# Designing a nanobody against a bacterial PIN domain

The nanobody covers a largely helical surface of its target, a bacterial PIN domain-containing protein. Hydrophobic side chains lie there among polar loop residues and several arginines.

Target sequence: MIAVDTNIIVRLLTNDDVSQARRAAEIIRNNEVFVTKTVLLETEWVLRYAYRIDRNTLADSVKRFLSLSNVHAEDPGSVTKAISWHESGLDFADALHLASANRAEKFVTFDRDMVKKSKEITDRYIPEVVEA

Starting nanobody: QVQLQESGGGLVQAGGSLRLSCAASGTINSLPTMGWYRQAPGKEREFVAAISGLGATDYADSVKGRFTISRDNAKNTVYLQMNSLKPEDTAVYYCAVAHFARTGPEDVDYWGQGTQVTVSS

In silico complex, binder last:
Amino acid sequence: MIAVDTNIIVRLLTNDDVSQARRAAEIIRNNEVFVTKTVLLETEWVLRYAYRIDRNTLADSVKRFLSLSNVHAEDPGSVTKAISWHESGLDFADALHLASANRAEKFVTFDRDMVKKSKEITDRYIPEVVEA
Amino acid sequence: QVQLQESGGGLVQAGGSLRLSCAASGTINSLPTMGWYRQAPGKEREFVAAISGLGATDYADSVKGRFTISRDNAKNTVYLQMNSLKPEDTAVYYCAVAHFARTGPEDVDYWGQGTQVTVSS
């Protein structure tokens, strides 16, 4: 089992550099691949801000990548929830933080939009998101 | 499900031109790579050209300088402008969609039905 850096995933998904993208595809095809939550977070950020990929395209592409049988996410339960909540309108970073905070009773934030959007989530294991 | 519809094939004399189109419908976003493969009778399906959702292009050596791939993301449509056509370009041309960068036809997620291109000498 290997772990991959953000740039490997970015090349695989964007195919923006033909030779590096081909090499990334070979690496992913020929290995059992572990992906940390920090790499997933960075990948989303890079694709959104550096590549200007819209949120629905991002969510779909990340979901398809994590659906590969040889790709294994860190904390897969939380990652799966985070993707679902992101598809429902939460920012991906917020969704992943909230899903990973499953031992907490409350999640405290200054982000009023996050507070509002979290109330639309029907998962009963979500911490209560409260304004600071 | 994604459906791919090719058009623009036909019969053309050597040195001529054709423009192939492939429209994708169904649940497809703007990021996947779209492209063209071709298959001549008795031969394996071979790569022709691809364009990523961000506009990066790749061409088989046999078509470089003669073929140009382009893409309209708003229409989910890929185009192949084929100039200076040769009899050896005669094949069924298949539209292809791949969600990830891949190395061969086994990595294509969706195929079109194919359109015949025939180049007479």

Residues are numbered sequentially along each chain, not by an antibody scheme. All structures and all verdicts on binding come from computation, not measurement.

Initially, the binder's CDR1 meets target Thr14, Asn15, Thr57 and Asp60, while CDR2 covers Asn15 and its neighbors. CDR3 sets Phe100 among hydrophobic residues and pairs Glu106 and Asp107 with target Arg29. Each variant is compared with the baseline, the best design so far, and every substitution is in the binder.

## 1. H99Y

H99Y gives a better predicted binder and becomes the baseline. In CDR3, His99 both touches and hydrogen-bonds to target Arg64. Tyr99 keeps only the contact, so its broader ring may suit the arginine well enough to outweigh the lost bond.

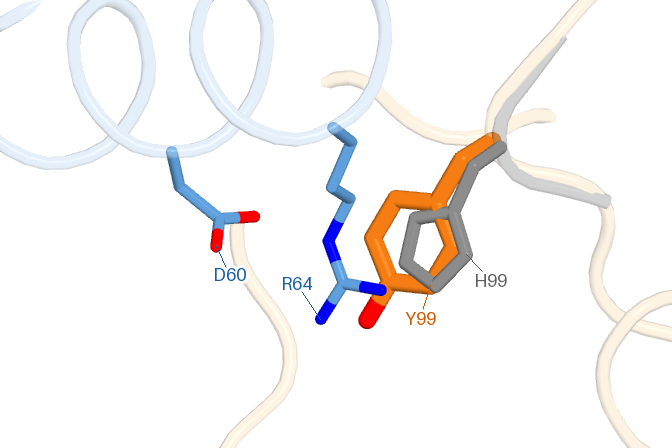
H99Y beside target Asp60 and Arg64, with the old side chain gray, the new one orange and target residues blue. Throughout, dashed lines are the polar contacts of just the one model drawn; the text follows the consensus of the predictions, so the two can differ.

## 2. L31F/D58Y

With L31F/D58Y, computed binding goes down sharply. Leu31 in CDR1 normally nestles against target Leu13, Thr14, Ile53 and Thr57, while Asp58 in CDR2 forms a salt bridge with target Arg22. The variant has no reliable pose, and either added bulk or lost charge could be responsible.

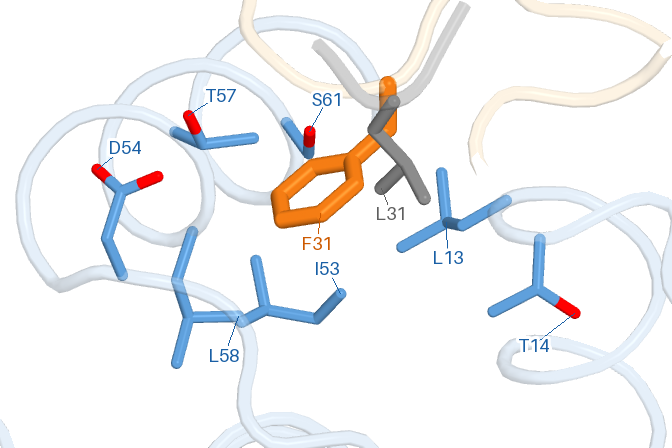
L31F laid onto the baseline pose, near target Leu13, Thr14, Ile53 and Thr57.

## 3. Y99W/T103V

Y99W/T103V is predicted to stabilize the complex, and both substitutions carry forward. Trp99 still lies against target Arg64. Further along CDR3, Val103 gives up threonine's hydrogen bond to target Arg29 but rests against Ala25, Glu26 and Arg29, adding a backbone hydrogen bond to Arg22. Valine may suit the nonpolar parts of these helix residues, although neither substitution can be credited alone.

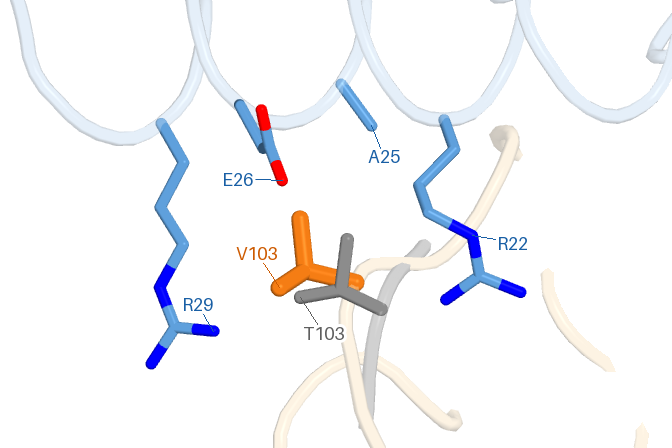
T103V with target Arg22, Ala25, Glu26 and Arg29.

## 4. L31I/A101V

L31I/A101V yields a much poorer predicted binder. Ala101 in CDR3 fits against target Leu12, Asn15 and Ala21, with a backbone-to-backbone hydrogen bond to Leu12. Both new side chains branch near the backbone and might crowd their sites, but the pose is too uncertain to tell.

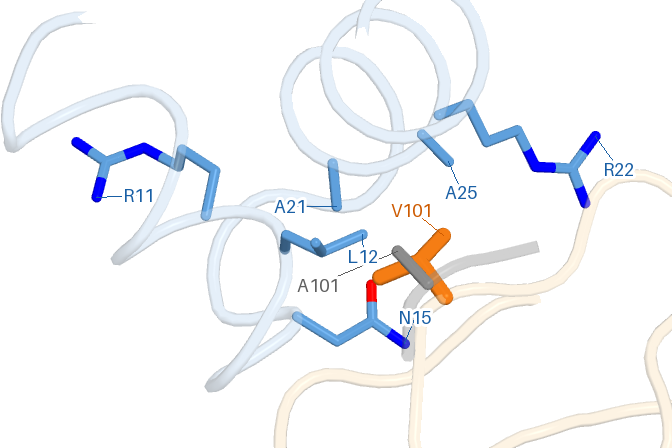
A101V among target Leu12, Asn15 and Ala21.

## 5. S30R

S30R leaves computed binding about level, so the baseline stays. Ser30 in CDR1 has no steady partner, whereas Arg30 hydrogen-bonds to the backbone of target Arg52, and binder Leu31 gains contact with target Leu13 and Thr14. Extra contacts need not bring a net benefit.

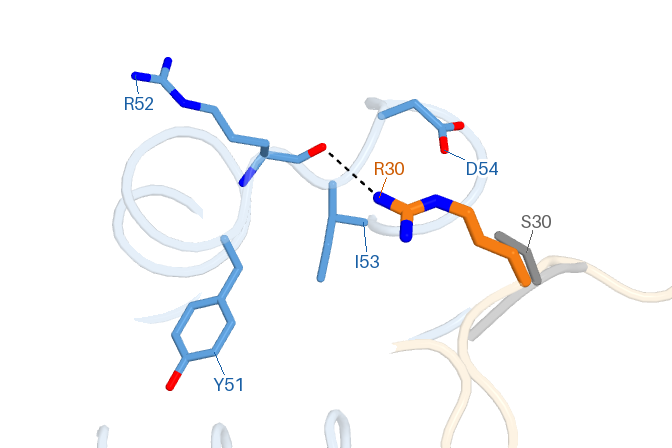
S30R near target Tyr51, Arg52, Ile53 and Asp54.

## 6. S52Y

The modelled interface deteriorates severely with S52Y. The small Ser52 in CDR2 sits directly against target Asn15. With tyrosine there, the nanobody cannot be placed reliably, which suggests too little room for a ring.

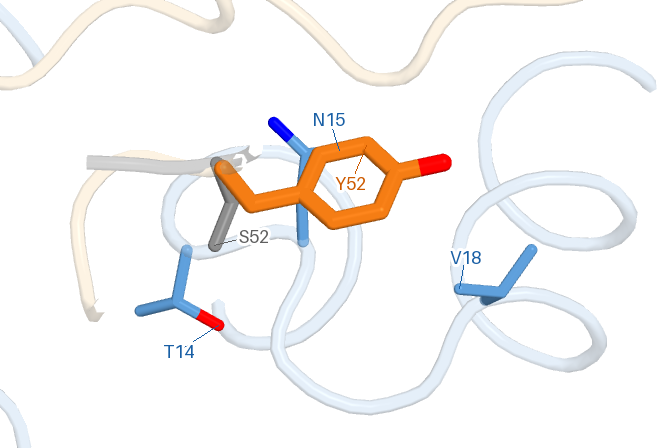
S52Y beside target Thr14, Asn15 and Val18.

## 7. W99L/V103T

W99L/V103T is expected to hurt greatly. It removes the ring facing target Arg64 and restores a hydroxyl beside target Ala25, Glu26 and Arg29, and no dependable pose emerges. Earlier baselines accommodate Thr103, so suspicion falls more on Leu99, though it is not tested alone.

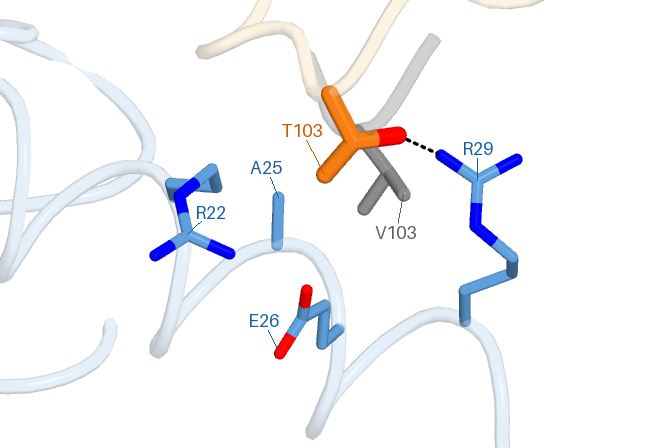
V103T facing target Arg22, Ala25, Glu26 and Arg29.

## 8. W99R

W99R is predicted to destabilize the complex strongly. A positive side chain replaces the ring against target Arg64, and the binding geometry becomes uncertain. Charge repulsion and lost aromatic contact are both plausible causes.

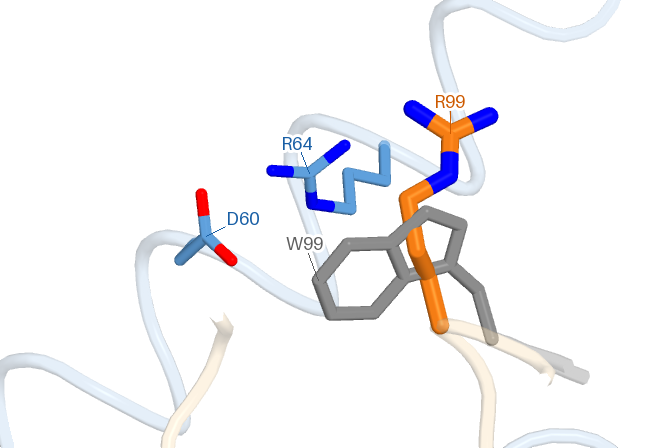
W99R laid onto the baseline pose, by target Asp60 and Arg64.

## 9. S52D/L54S/A101F

Computed binding goes far down with S52D/L54S/A101F. The variant puts a charge beside target Asn15, removes the CDR2 leucine that covers target Thr14 and Tyr51, and introduces a ring where alanine meets target Leu12. Lacking a trustworthy pose, we cannot separate these effects.

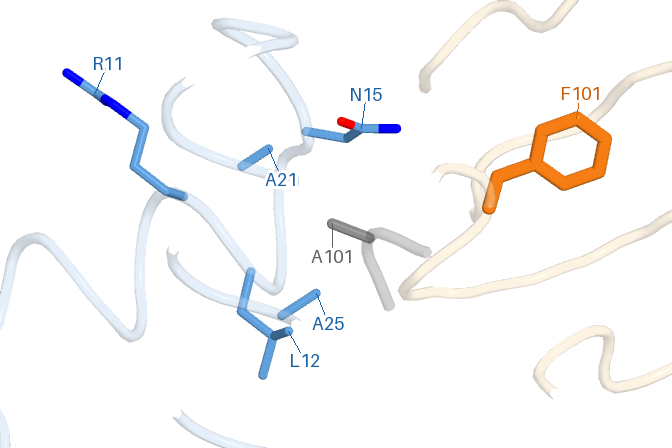
A101F laid onto the baseline pose, near target Leu12, Asn15 and Ala21.

## 10. L31T

L31T makes a far poorer predicted binder. Leu31 reaches target Ile53 and Thr57, but the shorter, more polar threonine only grazes Thr57. This single substitution suggests that the site needs leucine's hydrophobic reach.

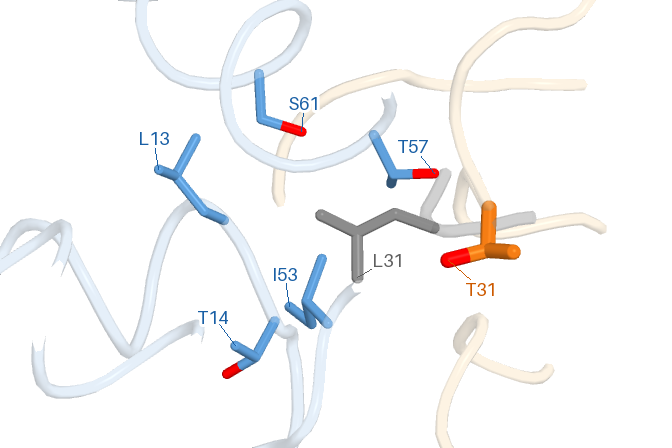
L31T with target Leu13, Thr14, Ile53 and Thr57.

## 11. E106D

E106D is expected neither to help nor to hurt, and it is not kept. The shorter aspartate loses Glu106's contact and salt bridge with target Arg29. That bridge appears dispensable, perhaps because binder Asp107 also pairs with the arginine.

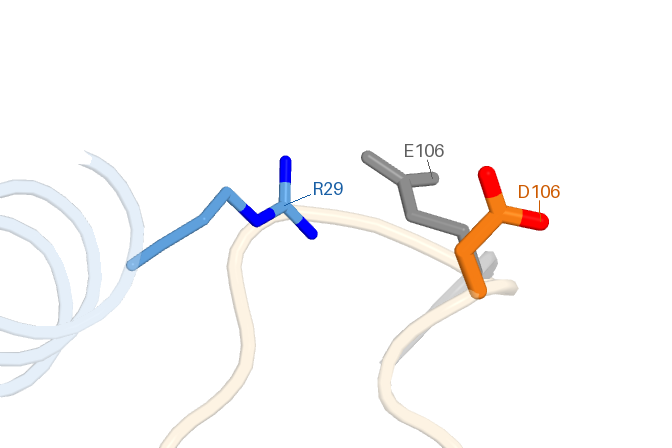
E106D and target Arg29.

## 12. L31F/S52G

Under L31F/S52G, the modelled interface deteriorates markedly. Phe31 keeps target Ile53 and Thr57 and adds Leu13, but Gly52 loses hold of target Asn15. Binder Asn29 also loses its contact with target Thr57 and its hydrogen bond to Asp60, while binder Arg102 approaches the like-charged target Arg22. The loops may have shifted, through either substitution or both.

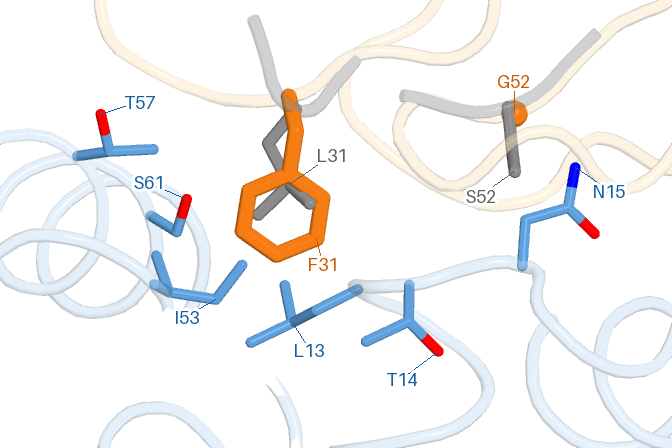
L31F/S52G with target Leu13, Asn15, Ile53 and Thr57.

## 13. S30R/P32A/W99Y

S30R/P32A/W99Y is expected to help, and all three substitutions enter the baseline. Arg30 brushes target Asp54 and Thr57, position 32 makes no steady contact before or after, and Tyr99 takes over against target Arg64. Binder Asn29 gains a hydrogen bond to target Ser61, and Leu31 adds target Leu13 and Thr14.

Removing proline may let CDR1 settle more closely. S30R alone was neutral, but the contributions here remain unresolved.

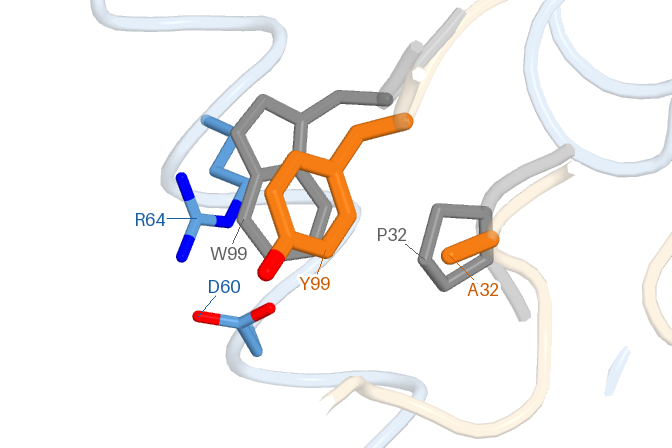
W99Y and P32A, with target Asp60 and Arg64.

## 14. T33R

With T33R, computed binding goes down. Thr33 in CDR1 hydrogen-bonds to target Asn15; arginine merely touches it, and binder Ala101 loses its own contact with Asn15. The long side chain probably disturbs a close polar fit.

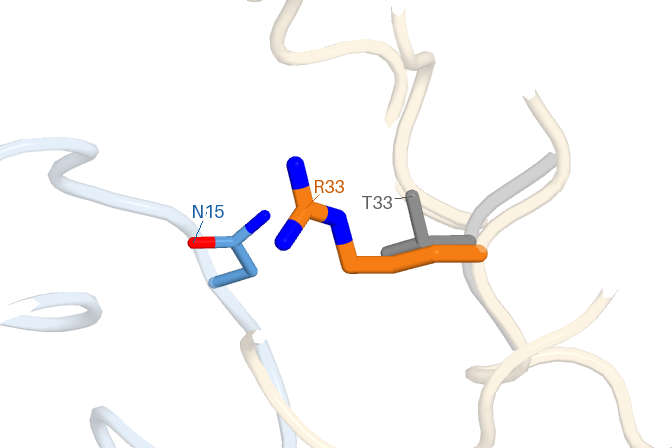
T33R beside target Asn15.

## 15. T33L/S52Y/F100L

T33L/S52Y/F100L is predicted to destabilize the complex substantially. Leu33 loses target Asn15, although Tyr52 touches it. Phe100 contacts target Leu12, Leu13, Arg64, Phe65 and Leu68, whereas the smaller Leu100 retains only Leu12 and Leu68. Binder Val103 also leaves target Ala25 and Glu26. An underfilled pocket may contribute, but S52Y alone was already very damaging in prediction.

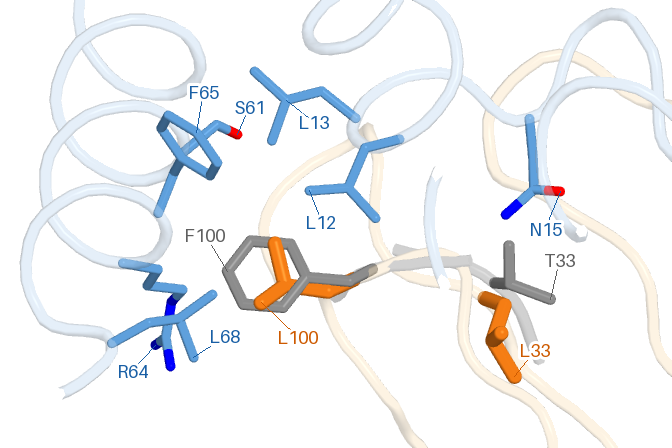
F100L and T33L, with target Leu12, Leu13, Asn15, Phe65 and Leu68.

## 16. F100Y

F100Y is a poorer predicted binder. Tyrosine keeps all of phenylalanine's partners and adds hydrogen bonds to the backbone of target Arg64 and Phe65, while binder Leu31 loses target Leu13. Fitting a hydroxyl into this mostly hydrophobic pocket may cost more than the bonds repay.

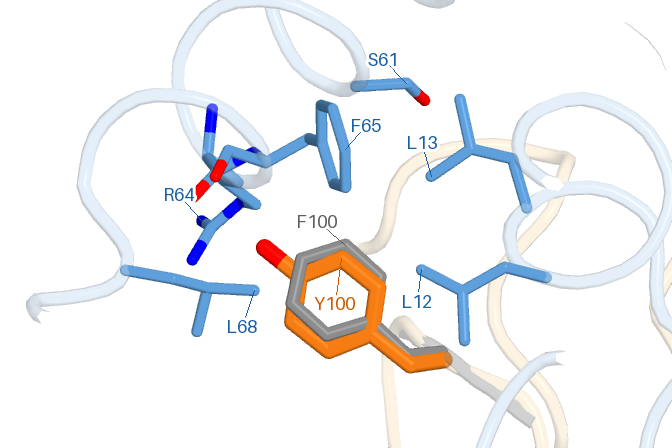
F100Y among target Leu12, Leu13, Arg64, Phe65 and Leu68.

## 17. L31Y/D58E

L31Y/D58E is expected to hurt considerably. Tyr31 retains target Ile53 and Thr57 but loses Leu13 and Thr14, and binder Asn29 loses Thr57. Glu58 stays against target Val18 and forms a salt bridge with Arg22, which Asp58 lacks in this baseline. A poor fit at position 31 would agree with earlier variants, though this pair cannot establish it.

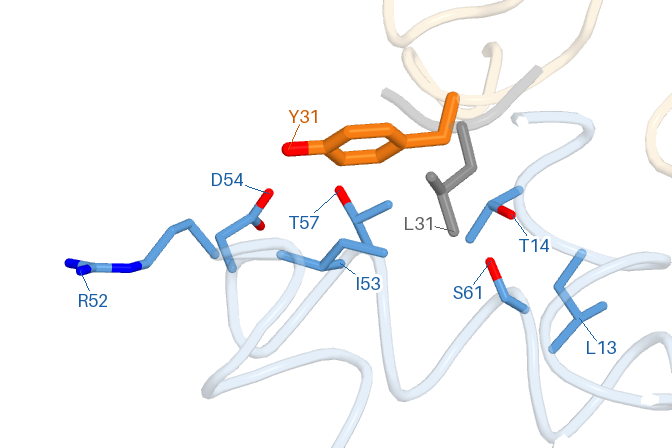
L31Y near target Leu13, Thr14, Ile53 and Thr57.

## 18. D58S/A101D

The modelled interface deteriorates greatly with D58S/A101D. Ser58 still touches target Val18. Asp101 hydrogen-bonds to target Asn15 but loses Ala21 and Leu12, including the backbone bond, and binder Val103 loses target Ala25 and Glu26. A charge in this snug site may displace CDR3, though D58S could contribute too.

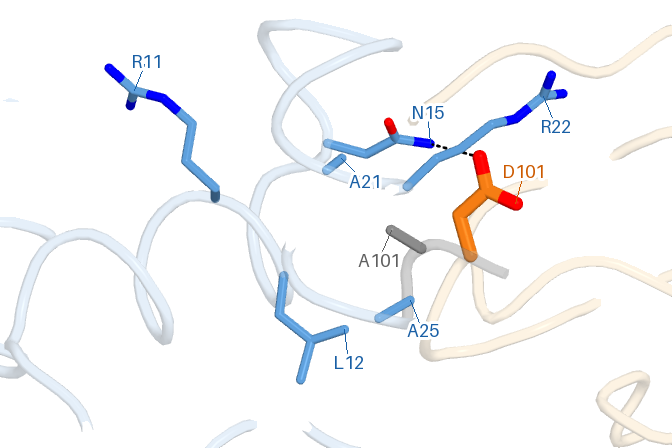
A101D among target Leu12, Asn15 and Ala21.

## What this target wants from a binder

Variant 13 is the best design overall. It differs from the start by S30R/P32A/H99Y/T103V and is a far better predicted binder, with a confidently modelled interface.

Final nanobody: QVQLQESGGGLVQAGGSLRLSCAASGTINRLATMGWYRQAPGKEREFVAAISGLGATDYADSVKGRFTISRDNAKNTVYLQMNSLKPEDTAVYYCAVAYFARVGPEDVDYWGQGTQVTVSS

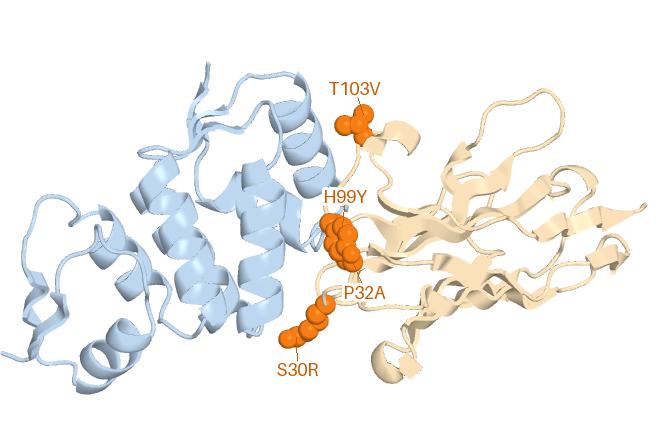
The final complex, with the target pale blue, the binder pale orange and side chains that differ from the start as orange spheres.

The predictions favor two hydrophobic anchors on the binder: Phe100 in the pocket around target Leu12, Phe65 and Leu68, and Leu31 against target Leu13, Thr14, Ile53 and Thr57. They also favor tyrosine or tryptophan at position 99, facing target Arg64. Around target Asn15, they favor small residues: hydrogen-bonding Thr33, Ser52, and Ala101 with its backbone bond to target Leu12. Support for Ala101, Val103 and Ala32 comes only from combined substitutions.

The changes to avoid, by these predictions, are arginine at 33 or 99, a ring at 52, a hydroxyl on the ring at 100, and probably any replacement of Leu31 or Ala101. Added hydrogen bonds and salt bridges do not reliably raise computed binding, and close fit appears to matter more.